# Editing a minibinder against serine acetyltransferase

The target is bacterial serine acetyltransferase.

Target sequence: MAEYKIHPTAVVDDNVEIGKGSSVWHFSHIQPGAKIGEKCTLGQNVNVANNVVIGNFCKIQNNVSIYEGVTLEDYVFCGPSMVFTNILLPKCKYPQRGAEFYINTLVKEGASIGANATIVCGITVGKHCLIGAGAVVVKDVPDYALVVGNPGRIIGWVSEAGTRLEFDQNEIAHCSKSEKSYKMENGIVKEIN

Starting binder sequence: GKLSPEKLEEFQEYKEEYEEMVQDEEEMYEAVGGNNPEQKRLFEQAMKQMEREFQEEAKEYFS

Structure prediction before any mutation:
């Protein structure tokens, strides 16, 4: 497998790990201690803060900053200009400095975050969920949920392949694109095959 | 000439990754559903910005 590629205008600091097949494009900055998995694509002007862990097969589009406290699992998509935060109540006159003030955010495998969406820190973004463009997400997102709006609200469910799920009388939905089925129980969606 | 084989290969990789990202955004927009004017506007704005950014860097390969 080929090594990773770094565009000459990007800056990669000491003590960074980048997996094979990953690309880092124009003007991006990867800070010390960051770990980026295999076959990721980081677009232009992407910032990866100290000690951030990004899994494999992630796509981070232009103008995204991934602050310390944020963790991305495998196959996460971050749309252009989407926003993470890591301090819930920042105040310039009363500074909160140091990693002990950073509020954690976990983005689970396969989640897709649309352009210009905002993820308020301290939540879990569920696996294979889809967050629409411009959404402002202020609470946990269930697995497979489709969320839009400000504040974010669930308007449906999607398969891991991004296809809208329609549940039948037995609360089962089938996605022909991935050939997998899903079951809804008490507001929770799970893959069953 | 001005565009070496290495630069041409780099540009093709850049272009392919850009096109994949555009396709990913289109698929996300379609999943929200077609009758959402706010999502259409936001999607179109994001795509126009990505295209401007791509074209700006693309021309540096051929200048």
């Amino acid at each position: 497998m080929a090594e990773y590629k770094i565009h000459p205008t990007a800056v990669v600091d000491d003590n960074v790990e980048i997996g094979k097949g990953s690309s880092v494009w124009h003007f991006s900055h990867i800070q010390p201690g960051a770990k980026i998995g295999e076959k990721c694509t980081l677009g232009q002007n992407v910032n990866v803060a100290n000690n951030v862990v990004i899994g494999n097969f992630c796509k981070i589009q232009n103008n995204v900053s991934i602050y310390e406290g944020v963790t991305l699992e495998d196959y996460v998509f971050c749309g252009p200009s989407m926003v993470f935060t890591n301090i819930l109540l920042p105040k310039c006159k009363y500074p909160q400095r140091g990693a002990e003030f950073y509020i954690n955010t976990l983005v689970k495998e396969g989640a897709s975050i649309g352009a210009n969406a905002t993820i308020v820190c301290g939540i879990t973004v569920g696996k294979h969920c889809l967050i629409g463009a411009g959404a402002v997400v202020v609470k946990d997102v269930p697995d497979y949920a489709l969320v839009v709006g400000n504040p974010g609200r669930i308007i449906g469910w999607v398969s891991e392949a991004g296809t809208r799920l329609e549940f039948d009388q037995n609360e089962i939905a089938h996605c022909s694109k991935s050939e997998k089925s899903y079951k809804m129980e008490n507001g929770i969606v799970k893959e069953i095959n | 000439g001005k565009l070496s084989p290495e630069k041409l290969e780099e540009f093709q990789e850049y272009k392919e990754e850009y096109e994949e990202m555009v396709q990913d955004e289109e698929e996300m927009y379609e999943a929200v559903g077609g009758n959402n004017p706010e999502q259409k506007r936001l999607f179109e704005q994001a795509m126009k910005q990505m295209e401007r950014e791509f074209q700006e860097e693309a021309k540096e390969y051929f200048s």

All structures and binding changes described here come from computation, and none was observed in an experiment.

## 1. E20R and E53K

The first candidate replaced two binder glutamates with basic residues. E20, on helix 1, formed a salt bridge with target K59. E53, on helix 2, hydrogen-bonded to target N62 and N63 and had a backbone hydrogen bond with target Q44.

Predicted binding was far weaker, and the starting design remained the parent. The candidate could not be placed reliably on the target. Arginine may have been repelled by K59, and lysine cannot accept hydrogen bonds from asparagines as glutamate can, but neither edit was tested alone.

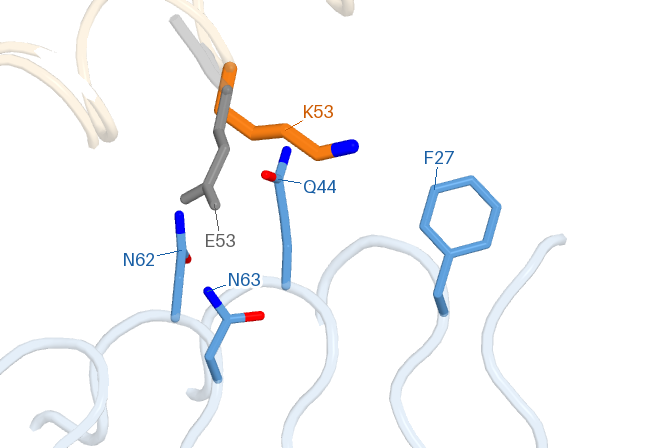
E53K near target F27, Q44, N62 and N63, with the old side chain gray, the new one orange and target residues blue. Only one of the repeated predictions is pictured each time, with dashes for its possible hydrogen bonds; some don't hold up in repeat predictions, and the text doesn't count them.

## 2. M28S

Binder M28, on helix 1, lay across target F77, S112, I113, G114 and L130.

The edit was predicted to weaken binding and was dropped. Serine only grazed L130, and the backbone hydrogen bond from binder V32 to target R164 disappeared. A short polar side chain probably could not cover this largely nonpolar patch as the long, flexible methionine had.

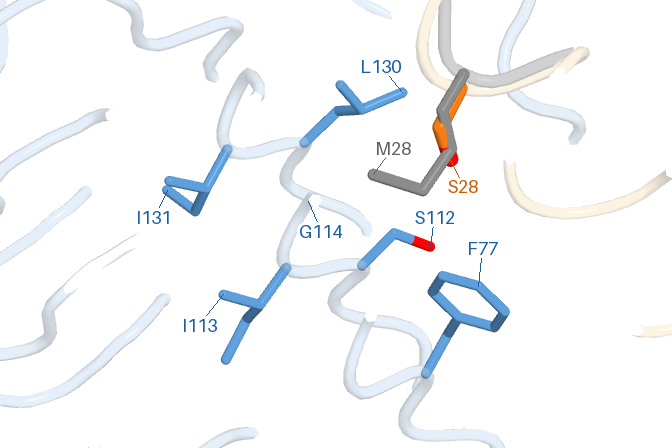
M28S with target F77, S112, I113, G114 and L130.

## 3. E20K and E53Q

These edits revisited binder E20, the partner of target K59, and binder E53, the partner of target Q44, N62 and N63.

The candidate scored about level with the parent, which was retained. K20 found no lasting partner, while Q53 kept the hydrogen bonds to N62 and N63. Binder Q49 gained a hydrogen bond to target S81, and some helix 1 packing was lost. The E20 salt bridge therefore seemed dispensable, and a neutral amide seemed adequate at position 53. This makes E53K the likelier problem in the first candidate, although arginine at 20 was not ruled out.

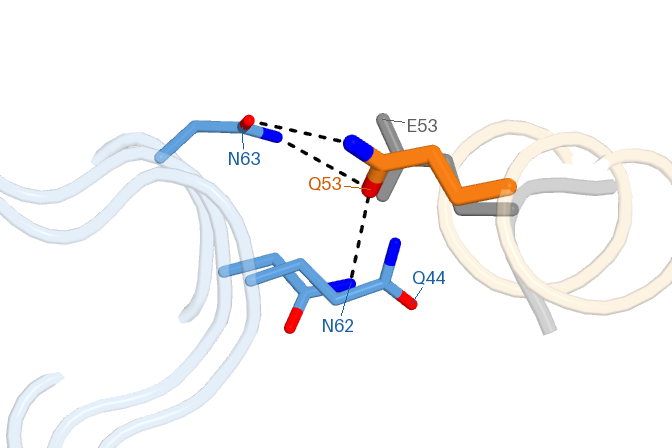
E53Q with target Q44, N62 and N63.

## 4. M28K and A31V

On binder helix 1, M28 covered the target patch around F77 and L130, and A31 made a backbone hydrogen bond to target R164.

Together the edits were predicted to be severely damaging, and both were discarded. No trustworthy bound arrangement emerged. Lysine is about as long as methionine, but burying its charge against a nonpolar surface would be costly. That is a plausible cause, though the valine's contribution was not isolated.

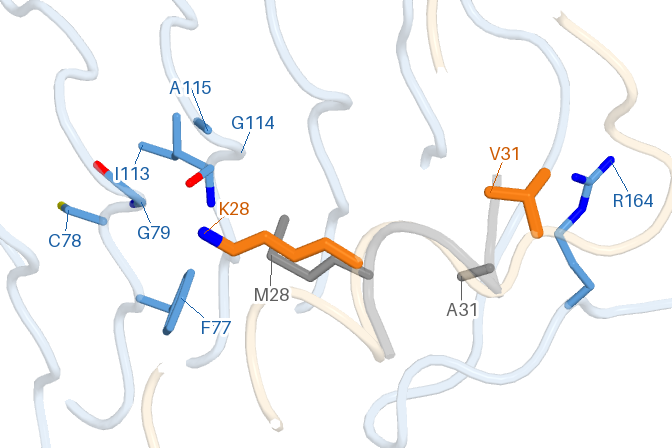
M28K and A31V laid onto the parent's pose, near target F77, I113, G114, A115 and R164.

## 5. D24T

Binder D24, on helix 1, formed a salt bridge with target K59 and rested against target F77.

The edit was predicted to be tolerated, with no gain, so the parent stood. Threonine still touched F77, and binder E17 picked up a salt bridge to K59 while losing its packing against target W25. With several acidic residues nearby, one could apparently stand in for another.

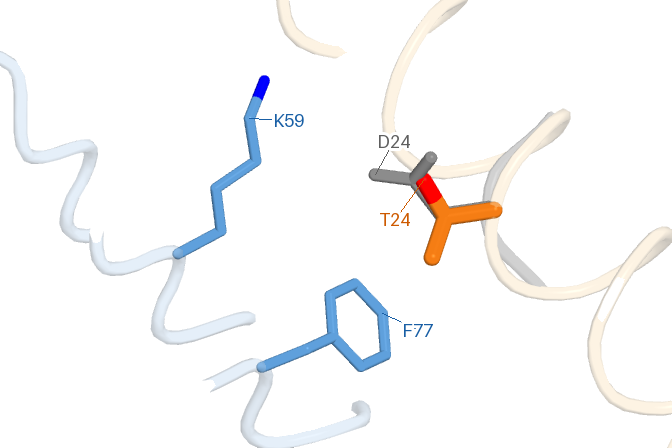
D24T with target K59 and F77.

## 6. E53S

This candidate changed only binder E53, which hydrogen-bonded to target Q44, N62 and N63.

It was expected to be a weaker binder and was set aside. Serine made only marginal contact with Q44 and N62, and binder M21, M28 and V32 also lost contacts. Since glutamine had preserved the hydrogen bonds to the asparagines, the likely shortcoming was reach rather than the missing charge.

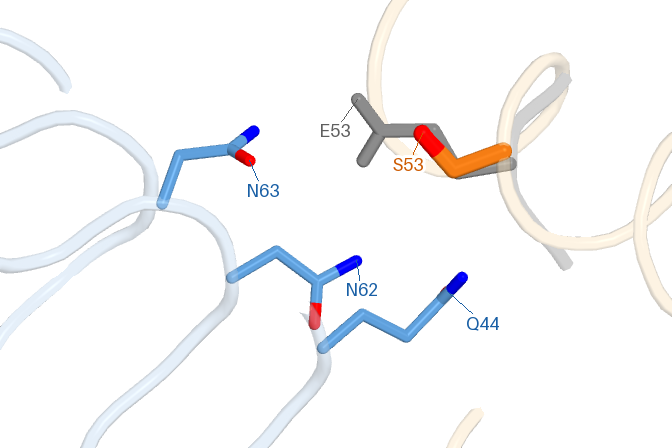
E53S with target Q44, N62 and N63.

## 7. A31I

Binder A31 engaged target R164 through a backbone hydrogen bond.

Predicted binding was essentially unchanged, and alanine stayed. Isoleucine kept that bond and added packing against target L130, G162 and R164, while binder Q39 lost contact with target G132. Extra contact did not bring a net gain. The room for a branched side chain here also suggests that M28K, more than A31V, had harmed the fourth candidate.

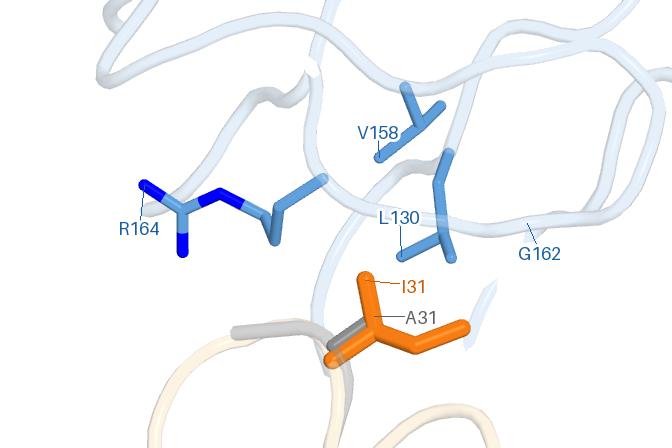
A31I with target L130, V158, G162 and R164.

## 8. A46V and E57I

Both edits lay on binder helix 2. A46 only brushed target P80, A115 and N116, and E57 leaned on target H26 and F27.

The candidate scored above the parent and replaced it. V46 packed against P80 and A115, and I57 touched target Q44 as well as H26 and F27, although binder M21, E25 and M28 lost some packing. Valine probably filled space that alanine had left, and isoleucine may have suited the aromatic rings better than a carboxylate. Either edit, or both, could account for the gain.

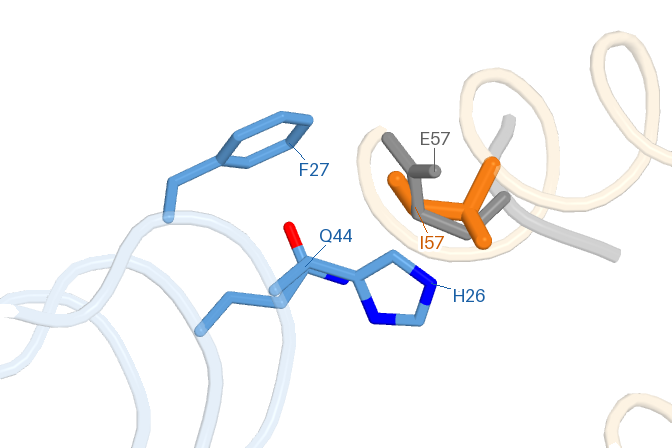
E57I with target H26, F27 and Q44.

## 9. E10D and Q39G

Binder E10, on helix 1, touched and hydrogen-bonded to target H7. Binder Q39, on helix 2, lay against target A133 and hydrogen-bonded to its backbone.

The pair was predicted to weaken binding and was not kept. The shorter D10 left H7 for a salt bridge with target K5, and G39 had no persistent contact, though binder L42 newly touched target N116. Losing either hydrogen bond could have mattered, and glycine also tends to destabilize helices.

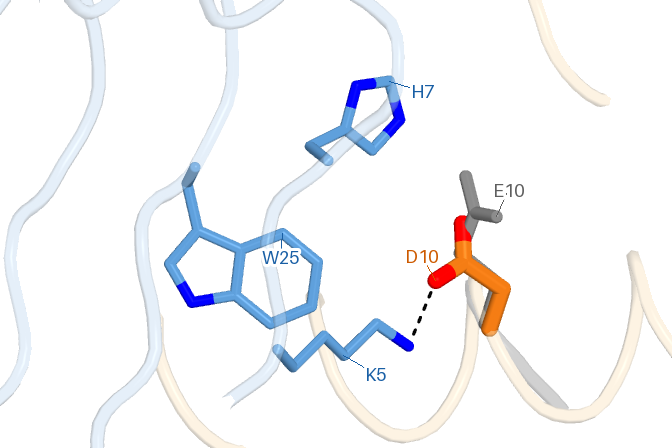
E10D with target K5, H7 and W25.

## 10. Y14R and M50I

Binder Y14, on helix 1, packed against target W25 and H26 and hydrogen-bonded to target Q44. Binder M50, on helix 2, touched target P80.

This candidate scored below the parent, which carried on. R14 still touched W25 and gained a hydrogen bond to target N62, but lost H26 and Q44. I50 lost P80, as did binder V46, and binder I57 left target F27. New hydrogen bonds from binder Y18 to Q44 and N62 apparently did not compensate. The missing aromatic ring and the poorer reach of isoleucine were both plausible causes.

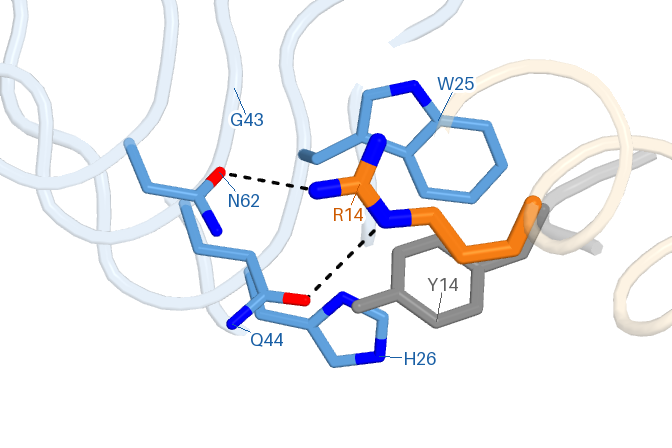
Y14R with target W25, H26, G43, Q44 and N62.

## 11. M21Q

In the parent, binder M21 on helix 1 packed against target Q61.

The edit was predicted to strengthen binding, and this candidate became the parent. Glutamine kept that packing and hydrogen-bonded to target Q61 and N62, although binder V46 lost target P80 and binder I57 lost target Q44. An amide of similar length to methionine can both donate and accept hydrogen bonds, which probably suited these polar neighbors better.

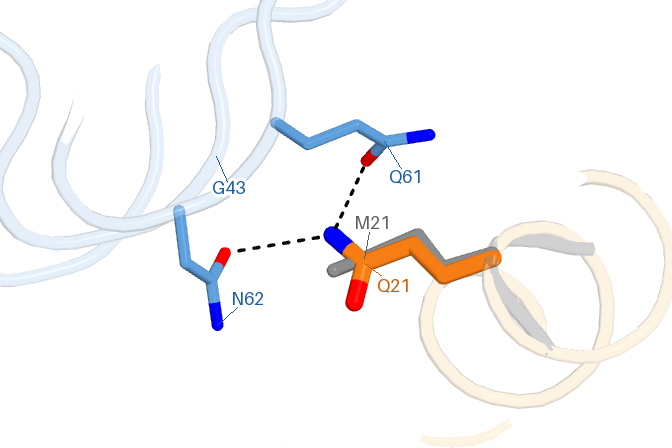
M21Q with target G43, Q61 and N62.

## 12. E17L and E53Q

Binder E17, on helix 1, now only packed against target W25. Binder E53 hydrogen-bonded to target N62 and N63.

Predicted binding hardly moved, so neither edit was adopted. Leucine maintained the W25 contact, and Q53 bonded to N62 but not N63. Neither charge appeared essential, though a small gain at one site could have masked a small loss at the other.

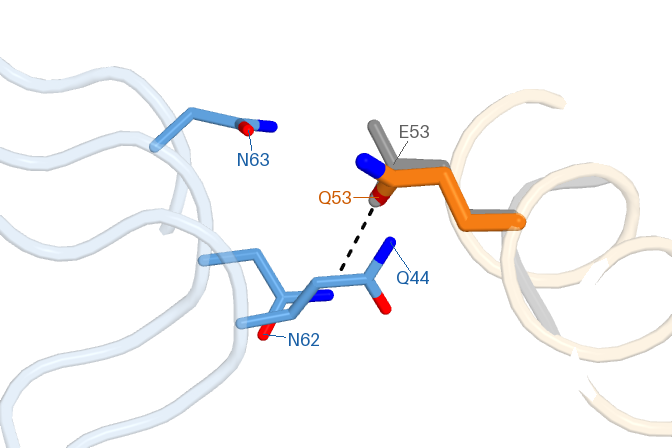
E53Q with target Q44, N62 and N63.

## 13. Y14Q and Q39R

Binder Y14 contacted target W25, H26 and Q44, and binder Q39 hydrogen-bonded to the backbone of target A133.

The combination was predicted to be damaging, leaving the parent in place. Q14 still touched W25 and H26 but lost the hydrogen bond to Q44, while R39 merely skimmed target A133 and V148. Helix 2 gained some packing, but binder I57 lost target F27. Both positions had now been changed twice in lower-scoring candidates. That suggests their hydrogen bonds were useful, although neither position was varied alone.

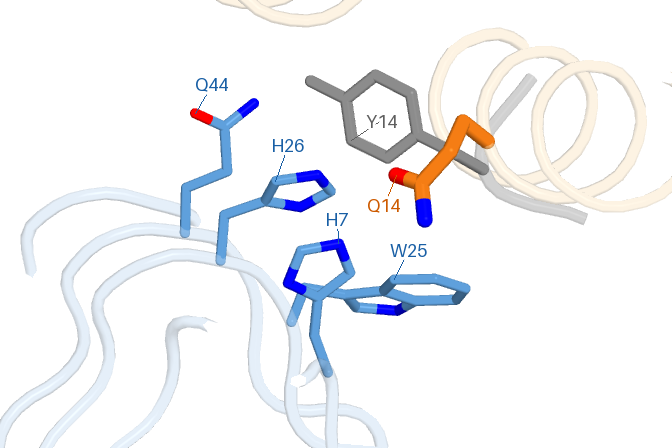
Y14Q with target H7, W25, H26 and Q44.

## 14. Q12L and E17M

On binder helix 1, Q12 had no regular contact with the target, and E17 rested on target W25.

The pair was predicted to be advantageous and was carried into a new parent. L12 remained out of contact, and M17 packed against W25. Binder D24 gained packing against target K59, and binder Q39 against target G132 and A133. Methionine may fit the tryptophan ring well, or leucine may stabilize the helix. The contacts did not settle the cause, especially as a nonpolar leucine at 17, paired with E53Q, had brought no gain.

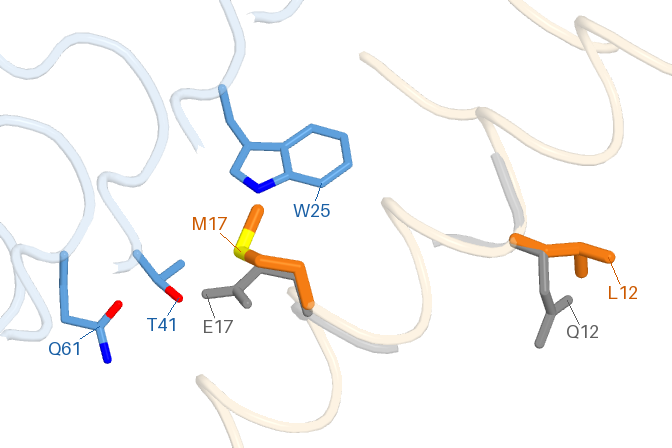
Q12L and E17M, with target W25, T41 and Q61.

## 15. M50L

Binder M50, on helix 2, packed against target P80.

The candidate scored on a par with the parent, and methionine was retained. Leucine preserved the P80 contact, binder Q49 gained a hydrogen bond to target S81, and binder D24 lost its packing against target K59. Leucine may reach the proline more readily than isoleucine, which branches closer to the backbone, though isoleucine had been tried only alongside Y14R.

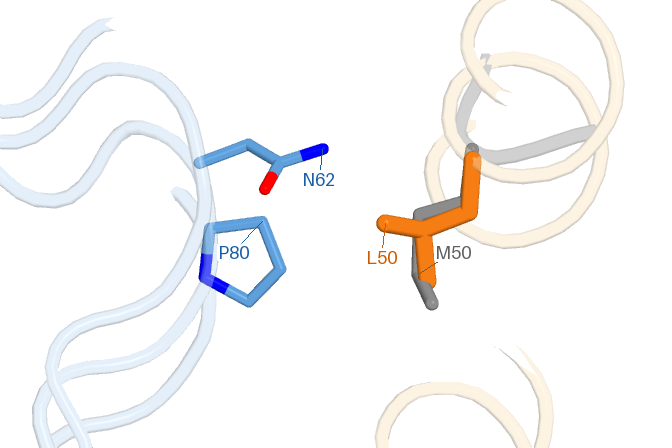
M50L with target N62 and P80.

## What the predictions favor

The best design was candidate 14, carrying Q12L, E17M, M21Q, A46V and E57I. Its predicted binding was far stronger than that of the starting design, and its interface was modelled with confidence.

Final binder sequence: GKLSPEKLEEFLEYKEMYEEQVQDEEEMYEAVGGNNPEQKRLFEQVMKQMEREFQEIAKEYFS

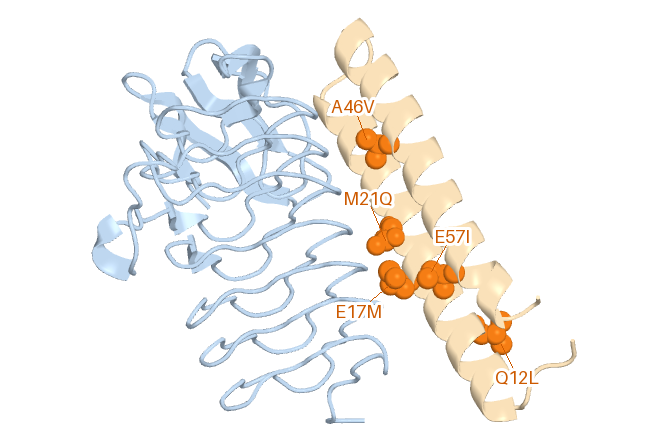
The final complex, with the target pale blue, the binder pale orange and side chains that differ from the start as orange spheres.

The predictions favored nonpolar side chains over the target's rings and hydrophobic patches. The clearest case was binder M28, against target F77 and L130. Binder V46 and a methionine or leucine at 50 covered target P80, binder M17 met target W25, and binder I57 met target H26 and F27. The support for V46, M17 and I57 came from paired edits.

At the target's polar sites, the predictions favored hydrogen-bonding side chains with enough reach: glutamine at binder position 21 for target Q61 and N62, and glutamate or glutamine at 53 for the target asparagines N62 and N63. Less directly, they supported keeping binder Y14 against target W25, H26 and Q44, binder Q39 at the target A133 backbone, and binder E10 at target H7.

The predictions argued against shortening binder positions 28 or 53 to serine, and probably against lysine at either. Individual salt bridges to target K59 seemed expendable, and extra bulk at binder position 31 offered no predicted benefit.